# Antibody Fv variants against an Oscillospiraceae cupin domain

The target was a cupin domain from Oscillospiraceae.

Target sequence: MPQRMTAEMVAASGVTCNHQEMENGERRFRLLGPDGSGYIRCENPGGPVWENSHLHHTTREFILVQQGPVICAVYRQGKAVLRLLETGDCFCPDPGVPHDLCMGAGAVVHAVKYGSCPAGDWAPSPELDMCVRKLSWEQALQLAEG

Starting Fv, numbered sequentially along each chain: VH: EVQLVQSGPELKKPGASVKVSCKASGYTFTDDYMNWVRQAPGQGLEWMGWIYTGSGYPTYADDFKGRFVFSLDTSVSTAYLQISSLKAEDTAVYYCEREDKNSNWGQGTLVTVSS VL: DIQVTQSPSSLSASVGDRVTITCITSTDLATVLNWYQQKPGKVPKLLISGASTLQPGVPSRFSGSGSGTDFTLTISSLQPEDVATYYCLQDLAMPLTFGQGTKVEIK

This is the structural model for those sequences.
């Protein structure tokens, strides 16, 4: 049987636990390694909500949908490209590709950050925000299906 | 109450420069977006681009890359549009507009370029 | 760039008439299209967002419809205060593009 970790053992591991209720209503449960790698569980207990558009210059990201629906967006060739993600789907934005998620009602995702994860690697994507931040769930869904 | 107050009308000669200001109040200026829209006399509306007020990162429509520069002074919640090497065809009303659900517009700044 | 073609460019109608203005787009927008009103000498005012959502304070005689590439603004009973130029705007993709405008007059 694996040993249950005490708070002291967690601190000694060099892993930071950072759990936060976000202003948009999401709950985020973060485990962050000293090398910048990490894991984030995002839960959306309310109605559909967009996260903030961003990119990573070198950090790789793998996102698994535990409970859908979720709409992902990437910025390519001057426009947002949207895709519907259902329970069990994955989304893997390449480094340098601006991306965002619209978390459907009750959605739960897990994000793993890995590879080279230097400090300051996160950047906002104003171009993608411009395209998606005002979209309703219904608008985003229609764009994802077209 | 959200307000966008622009600087007054400008009369310029070709080749000069102009700087239009747009002072915002009634909301948190940073972490938002400010659009610039042009309207030549008797013509329609034309989106020039926008600036992210969190970082000052501008995005320009293709026709406005070059002589048109967006900037900010966040200490006074003000966005700026600078136009260099003015041409007669730059004669227009220039609007700032806050990109949000309520769509708040500045009153417009007439820039007249005549020889 | 997404082309937005607005028609007619102008129209003249009597008080009480039903007025229809159309925007056709080169790309499927879903419902990501807005309508603005600009009265003479005034700044533009947002009337309708998301193709059909009427903004607070806008009279109910205004309505919007459409999805995809074909969008319509309707004034069910034209009033003297509706004399204005009307614009559609797509804000799905950069650059944002306005329609050319429709000037509405009372005859």
């Amino acid at each position: 049987m694996p040993q249950r970790m005490t708070a002291e053992m967690v601190a000694a591991s060099g892993v930071t636990c950072n759990h936060q209720e976000m202003e948009n209503g999401e709950r985020r449960f973060r485990l962050l390694g000293p090398d910048g790698s990490g894991y984030i569980r995002c839960e959306n207990p309310g109605g559909p909500v967009w996260e903030n558009s961003h990119l990573h210059h070198t950090t790789r990201e793998f996102i698994l949908v535990q409970q859908g629906p979720v709409i992902c967006a990437v910025y390519r060739q001057g426009k947002a490209v949207l895709r519907l993600l259902e329970t069990g789907d994955c989304f893997c934005p390449d480094p340098g590709v601006p991306h965002d998620l619209c978390m459907g009602a009750g959605a739960v995702v897990h994000a793993v950050k890995y590879g080279s994860c230097p400090a300051g690697d996160w950047a906002p994507s104003p171009e993608l925000d411009m395209c998606v931040r005002k979209l309703s769930w219904e608008q985003a869904l229609q764009l994802a299906e077209g | 109450e959200v307000q966008l107050v622009q600087s007054g009308p400008e009369l310029k000669k070709p080749g000069a420069s102009v700087k239009v200001s747009c002072k915002a109040s009634g909301y948190t200026f940073t972490d938002d977006y400010m659009n610039w829209v042009r309207q030549a006399p008797g013509q329609g509306l034309e989106w020039m681009g926008w600036i992210y007020t969190g970082s000052g990162y501008p995005t320009y429509a293709d026709d406005f890359k070059g002589r048109f520069v967006f900037s900010l002074d966040t200490s006074v919640s003000t966005a700026y549009l600078q136009i260099s090497s003015l041409k007669a065809e730059d004669t227009a009303v220039y609007y700032c507009e806050r990109e949000d659900k309520n769509s708040n517009w500045g009153q417009g700044t007439l820039v007249t370029v005549s020889s | 760039d997404i082309q937005v073609t607005q028609s007619p460019s102008s129209l003249s109608a009597s008080v009480g008439d039903r007025v229809t203005i159309t925007c056709i787009t080169s790309t499927d927008l879903a419902t990501v299209l807005n309508w603005y009103q600009q009265k003479p000498g005034k700044v533009p005012k947002l009337l309708i967002s998301g193709a059909s959502t009427l903004q607070p304070g806008v009279p109910s005689r205004f309505s919007g419809s459409g999805s995809g590439t074909d969008f319509t603004l309707t004034i069910s009973s034209l009033q003297p205060e509706d004399v204005a130029t009307y614009y559609c705007l797509q804000d799905l993709a950069m650059p944002l593009t306005f329609g050319q405008g429709t000037k509405v007059e009372i005859k």

All structures and binding effects described here came from prediction, not measurement.

## Light-chain L92->W and A93->Y

Let's talk about light-chain L92->W and A93->Y, in CDR-L3. Neither original residue had assignable contacts, because the starting design could not be placed reliably on the target. The pair hurt predicted binding. Placement stayed uncertain, leaving no structural explanation.

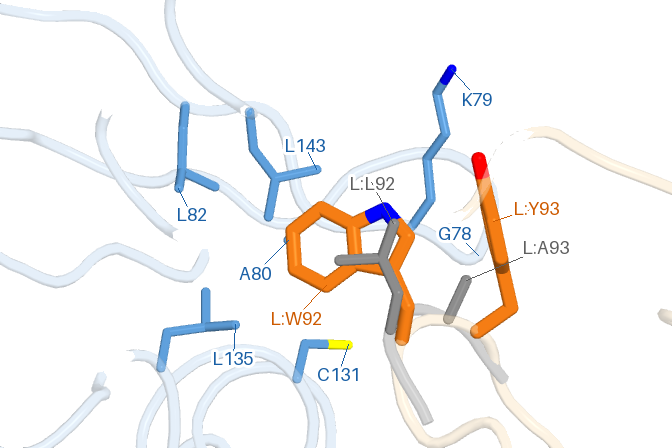
Light-chain L92->W and A93->Y near target K79, C131 and L135, with old side chains gray, new ones orange and target residues blue. Here and below, any dashes link polar atoms that lie close in one sampled model; the text follows the consensus of the predictions, so the two can differ.

## Heavy-chain Y33->F, light-chain L29->I and V32->I

These positions, in CDR-H1 and CDR-L1, also lacked known partners. After heavy-chain Y33->F and light-chain L29->I and V32->I, predicted affinity was lower. Removing a hydroxyl and reshaping two aliphatic side chains produced no dependable pose.

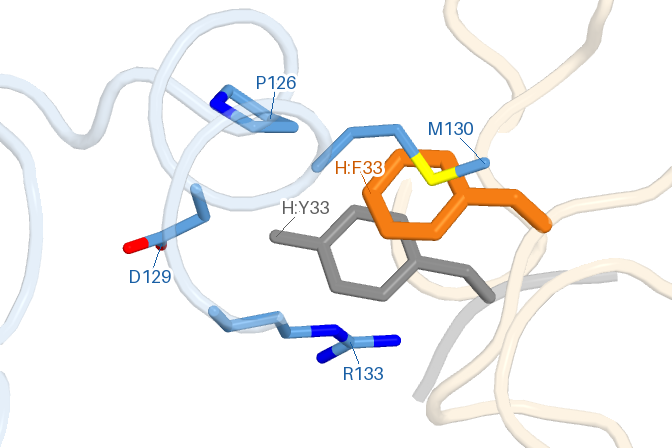
Heavy-chain Y33->F near target P126, M130 and R133.

## Heavy-chain Y57->N and E99->T, light-chain L92->A

Heavy-chain Y57->N (CDR-H2), heavy-chain E99->T (CDR-H3) and light-chain L92->A shrank side chains whose contacts were unknown. Introduced together, they were a setback for predicted binding. The complex remained unresolved, and the starting design stayed the incumbent.

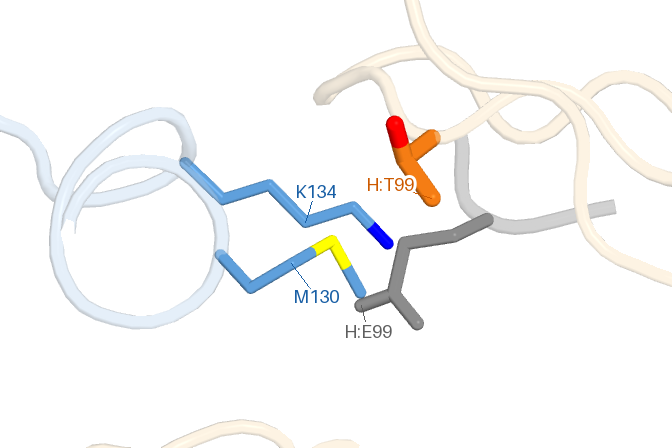
Heavy-chain E99->T near target M130 and K134.

## Light-chain M94->Y

Consider light-chain M94->Y, at a CDR-L3 methionine with no established contacts. It helped predicted binding, and this variant became the incumbent. A credible pose emerged, with the tyrosine brushing target G78, in a loop, and E127, in a helix. Its rigid ring may have helped seat CDR-L3, although such light contact explained little.

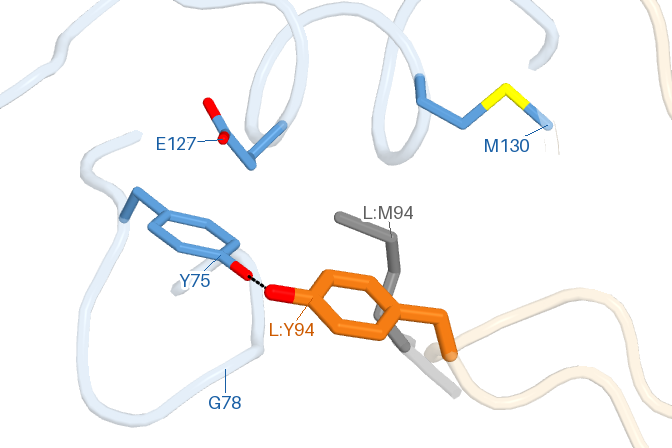
Light-chain M94->Y with target Y75, G78, E127 and M130.

## Light-chain A93->W

The neighboring alanine only grazed target G78. After light-chain A93->W, predicted affinity was much lower. The pose became uncertain, perhaps because this version of the loop could not accommodate a bulky indole.

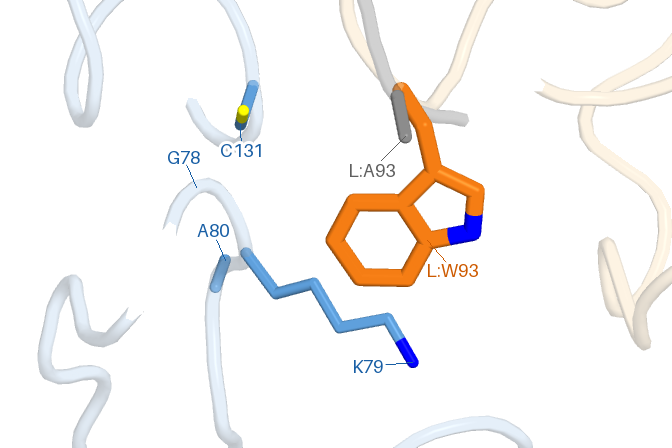
Light-chain A93->W near target G78, K79, A80 and C131.

## Heavy-chain M34->I and Y57->F, light-chain A93->W

Heavy-chain M34, in CDR-H1, had no consistent target contact, heavy-chain Y57 lay against target E127, and light-chain A93 skimmed target G78. Introduced into this binder, M34->I, Y57->F and A93->W were a predicted setback. No reliable placement survived, and the tryptophan alone could have accounted for that.

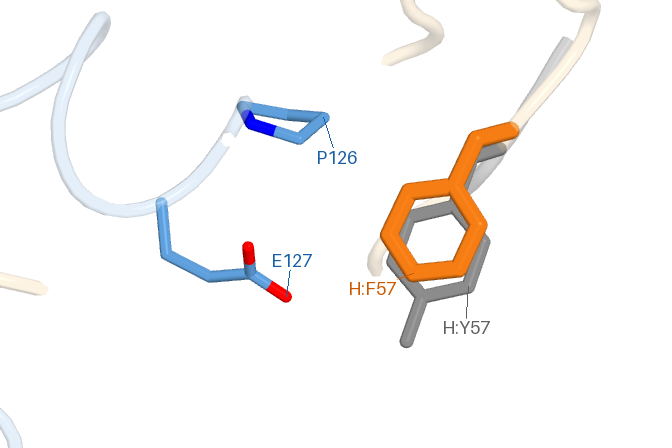
Heavy-chain Y57->F near target P126 and E127.

## Heavy-chain Y57->F and light-chain A93->W

Now take heavy-chain Y57->F and light-chain A93->W, again altering the contacts with target E127 and G78, but keeping heavy-chain M34. They hurt predicted binding badly. Heavy-chain M34->I had apparently softened the previous loss, but neither variant had a trustworthy pose to show why.

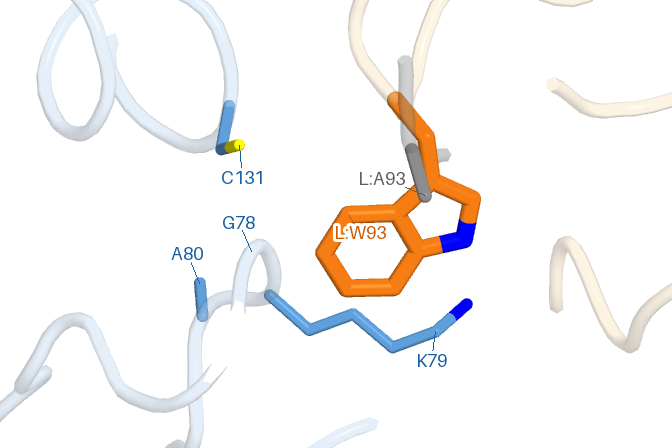
Light-chain A93->W near target G78, K79, A80 and C131.

## Light-chain V32->I

This CDR-L1 valine nestled against target L135 and Q139. After light-chain V32->I, computed affinity fell sharply. The pose was lost, suggesting there was little room for even one extra carbon.

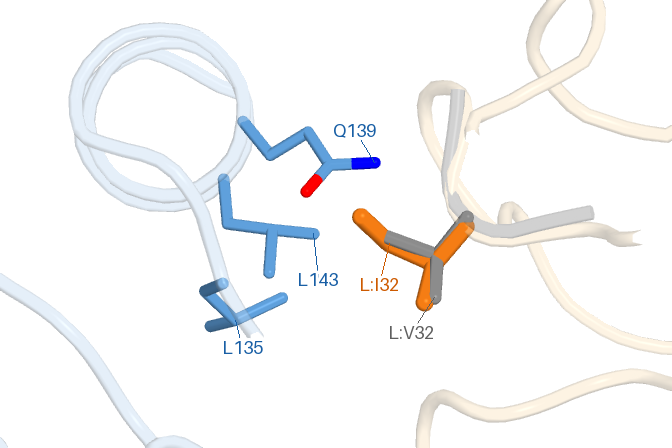
Light-chain V32->I near target L135, Q139 and L143.

## Light-chain L29->F

Light-chain L29 made only glancing contact with target L143. Introduced into the incumbent, L29->F was a major setback for predicted binding. The variant could not be placed reliably. This position often points inward to support CDR-L1, so a ring may have distorted the loop.

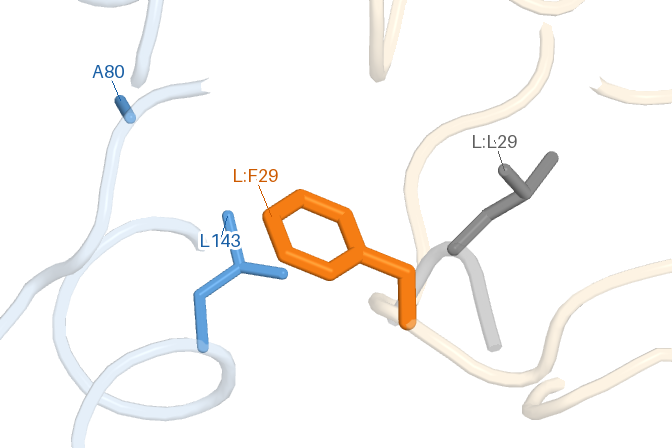
Light-chain L29->F laid onto the earlier design's pose, near target A80 and L143.

## Light-chain A93->W and L96->W

Let's turn to light-chain A93->W and L96->W, both in CDR-L3. The alanine grazed target G78, while the leucine had no stable target partner. The pair helped predicted binding and gave a new incumbent.

Light-chain W93 spread across target K79, A80, C131 and L143, and light-chain W96 met target M130. Broad indoles suit such largely nonpolar surfaces. Light-chain T27 gained a hydrogen bond to target K79, light-chain D91 gained a backbone hydrogen bond to target K134, and light-chain L92 reached target L135.

Meanwhile, heavy-chain W50 left target P126, light-chain V32 left target L135, and light-chain T31 lost its backbone hydrogen bond to target Q139. Since A93->W alone had been harmful, W96 probably supported a shifted arrangement in which W93 fitted. L96->W was never tested alone.

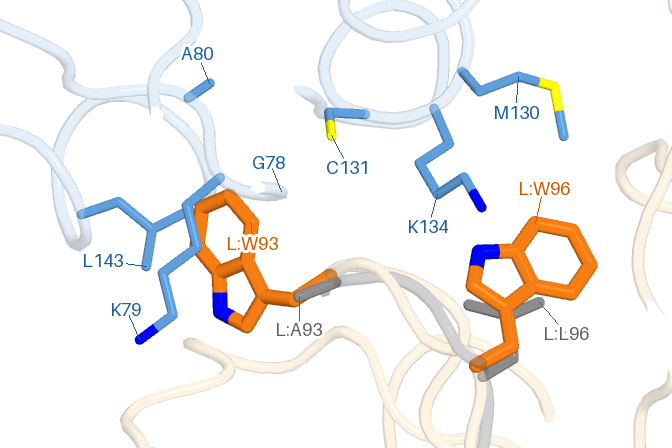
Light-chain A93->W and L96->W with target K79, A80, M130, C131 and L143.

## Heavy-chain E99->Y

This glutamate touched target M130 and formed salt bridges with target R133 and K134. After heavy-chain E99->Y, predicted affinity was lower. No dependable pose remained. In this setting, a neutral ring apparently could not make up for the lost charge pairing.

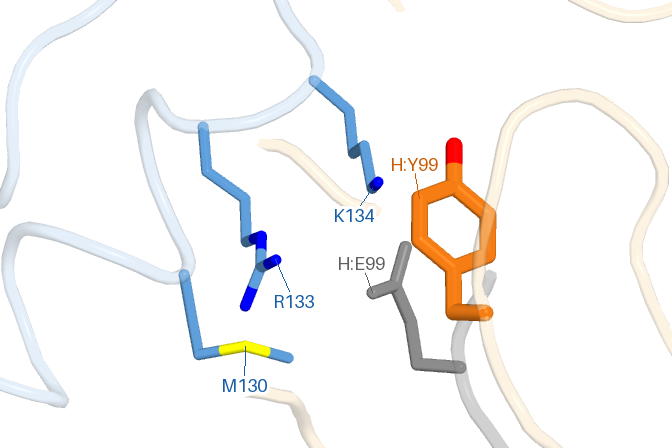
Heavy-chain E99->Y near target M130, R133 and K134.

## Heavy-chain D32->G and light-chain L29->I

Heavy-chain D32, in CDR-H1, formed a salt bridge with target R133, and light-chain L29 brushed target L143. Introduced together, D32->G and L29->I were a large predicted setback. Placement became unreliable. Glycine removed a charge and may have loosened the loop, but the two effects could not be separated.

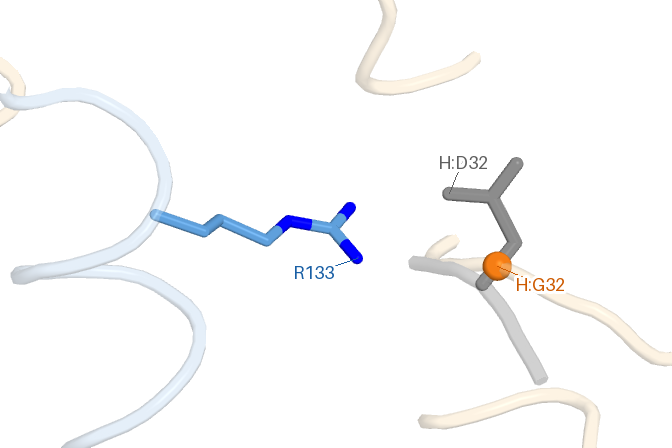
Heavy-chain D32->G near target R133.

## Heavy-chain Y33->G and light-chain W93->L

Consider heavy-chain Y33->G with light-chain W93->L. The tyrosine rested on target P126, M130 and R133 and hydrogen-bonded to the P126 backbone, while the tryptophan covered target K79, A80, C131 and L143. The pair severely hurt predicted binding. The pose dissolved, plausibly because both chains surrendered a broad aromatic surface at once.

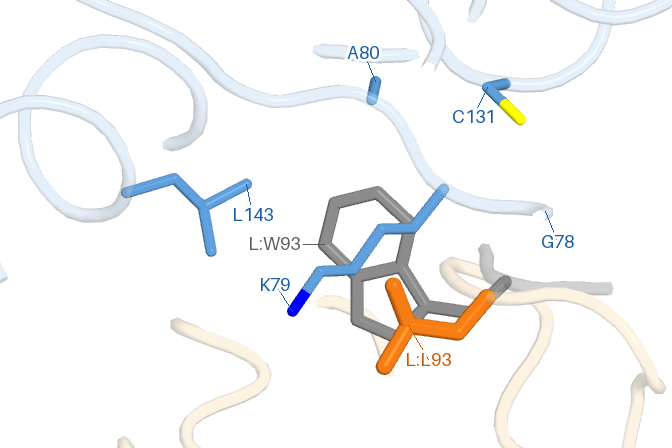
Light-chain W93->L near target K79, A80, C131 and L143.

## Heavy-chain Y33->L

This variant changed only that tyrosine, with its contacts from target P126 to R133. After heavy-chain Y33->L, predicted affinity was about the same, and the incumbent stayed.

Leucine kept the target M130 contact, and heavy-chain W50 gained one with target E127. Heavy-chain D32 lost its salt bridge, light-chain T27 its hydrogen bond, and light-chain W93 its reach to target L143. Hydrophobic cover for M130 therefore seemed to matter more than the tyrosine's hydroxyl.

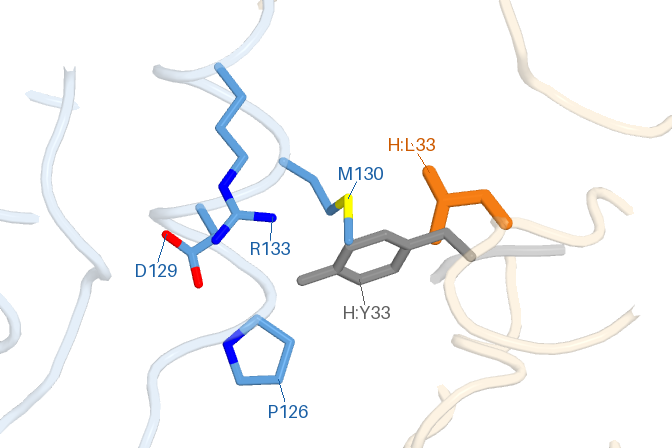
Heavy-chain Y33->L with target P126, M130 and R133.

## Heavy-chain Y57->F and E99->Y, light-chain L29->I

Heavy-chain Y57 now only skimmed target E127, heavy-chain E99 touched target M130 and paired with R133 and K134, and light-chain L29 grazed target L143. Introduced into this binder, Y57->F, E99->Y and L29->I were a large improvement for predicted binding, making this variant the incumbent.

Heavy-chain F57 lay against target P126 and E127, as did heavy-chain W50, while heavy-chain T59 hydrogen-bonded to E127. Heavy-chain Y99 rested on target M130 and K134 and hydrogen-bonded to the lysine. Light-chain I29 had no persistent target contact. Heavy-chain D32's salt bridge, heavy-chain Y33's packing with target P126 and light-chain T27's hydrogen bond disappeared.

Better aromatic packing along the helix may have outweighed the lost salt bridges. However, each replacement had appeared in a losing variant, so the credit belonged to the combination.

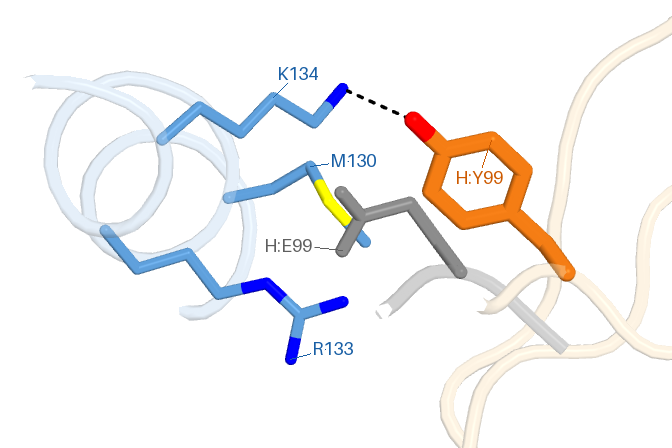
Heavy-chain E99->Y with target M130, R133 and K134.

## The resulting design and the target's preferences

That variant was the best overall, with a confidently modelled interface and far better predicted binding than the start. It carried heavy-chain Y57->F and E99->Y, plus light-chain L29->I, A93->W, M94->Y and L96->W.

Final sequence: VH: EVQLVQSGPELKKPGASVKVSCKASGYTFTDDYMNWVRQAPGQGLEWMGWIYTGSGFPTYADDFKGRFVFSLDTSVSTAYLQISSLKAEDTAVYYCERYDKNSNWGQGTLVTVSS VL: DIQVTQSPSSLSASVGDRVTITCITSTDIATVLNWYQQKPGKVPKLLISGASTLQPGVPSRFSGSGSGTDFTLTISSLQPEDVATYYCLQDLWYPWTFGQGTKVEIK

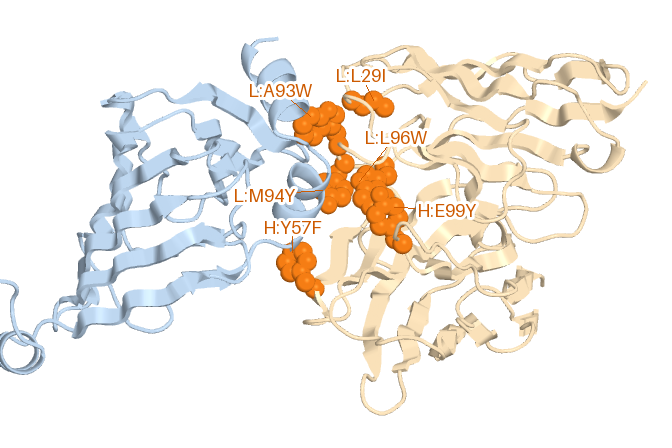
The whole final complex, with the target pale blue, the binder pale orange and side chains that differ from the start as orange spheres.

The predictions favored an aromatic-rich CDR-L3. Light-chain Y94 contacted target Y75, G78, E127 and C131, with hydrogen bonds to the G78 and E127 backbones. Light-chain W93 covered the patch from target K79 and A80 to C131 and L143, but helped only alongside light-chain W96. Light-chain L92 added nonpolar contact with target C131 and L135.

Along the target helix, they favored rings at heavy-chain 50 and 57 over P126 and E127. Target M130 was enclosed by light-chain W96, heavy-chain Y99 and heavy-chain 33, where tyrosine or leucine had served in the preceding incumbent. Polar partners completed the fit: heavy-chain T59 for target E127, heavy-chain Y99 and a salt-bridging light-chain D91 for target K134, and light-chain T31 for target Q139.

They disfavored enlarging light-chain V32, placing a ring at light-chain 29, and the combinations that put glycine at heavy-chain 32 or 33. They also argued against adding light-chain W93 or heavy-chain Y99 without its accompanying replacements.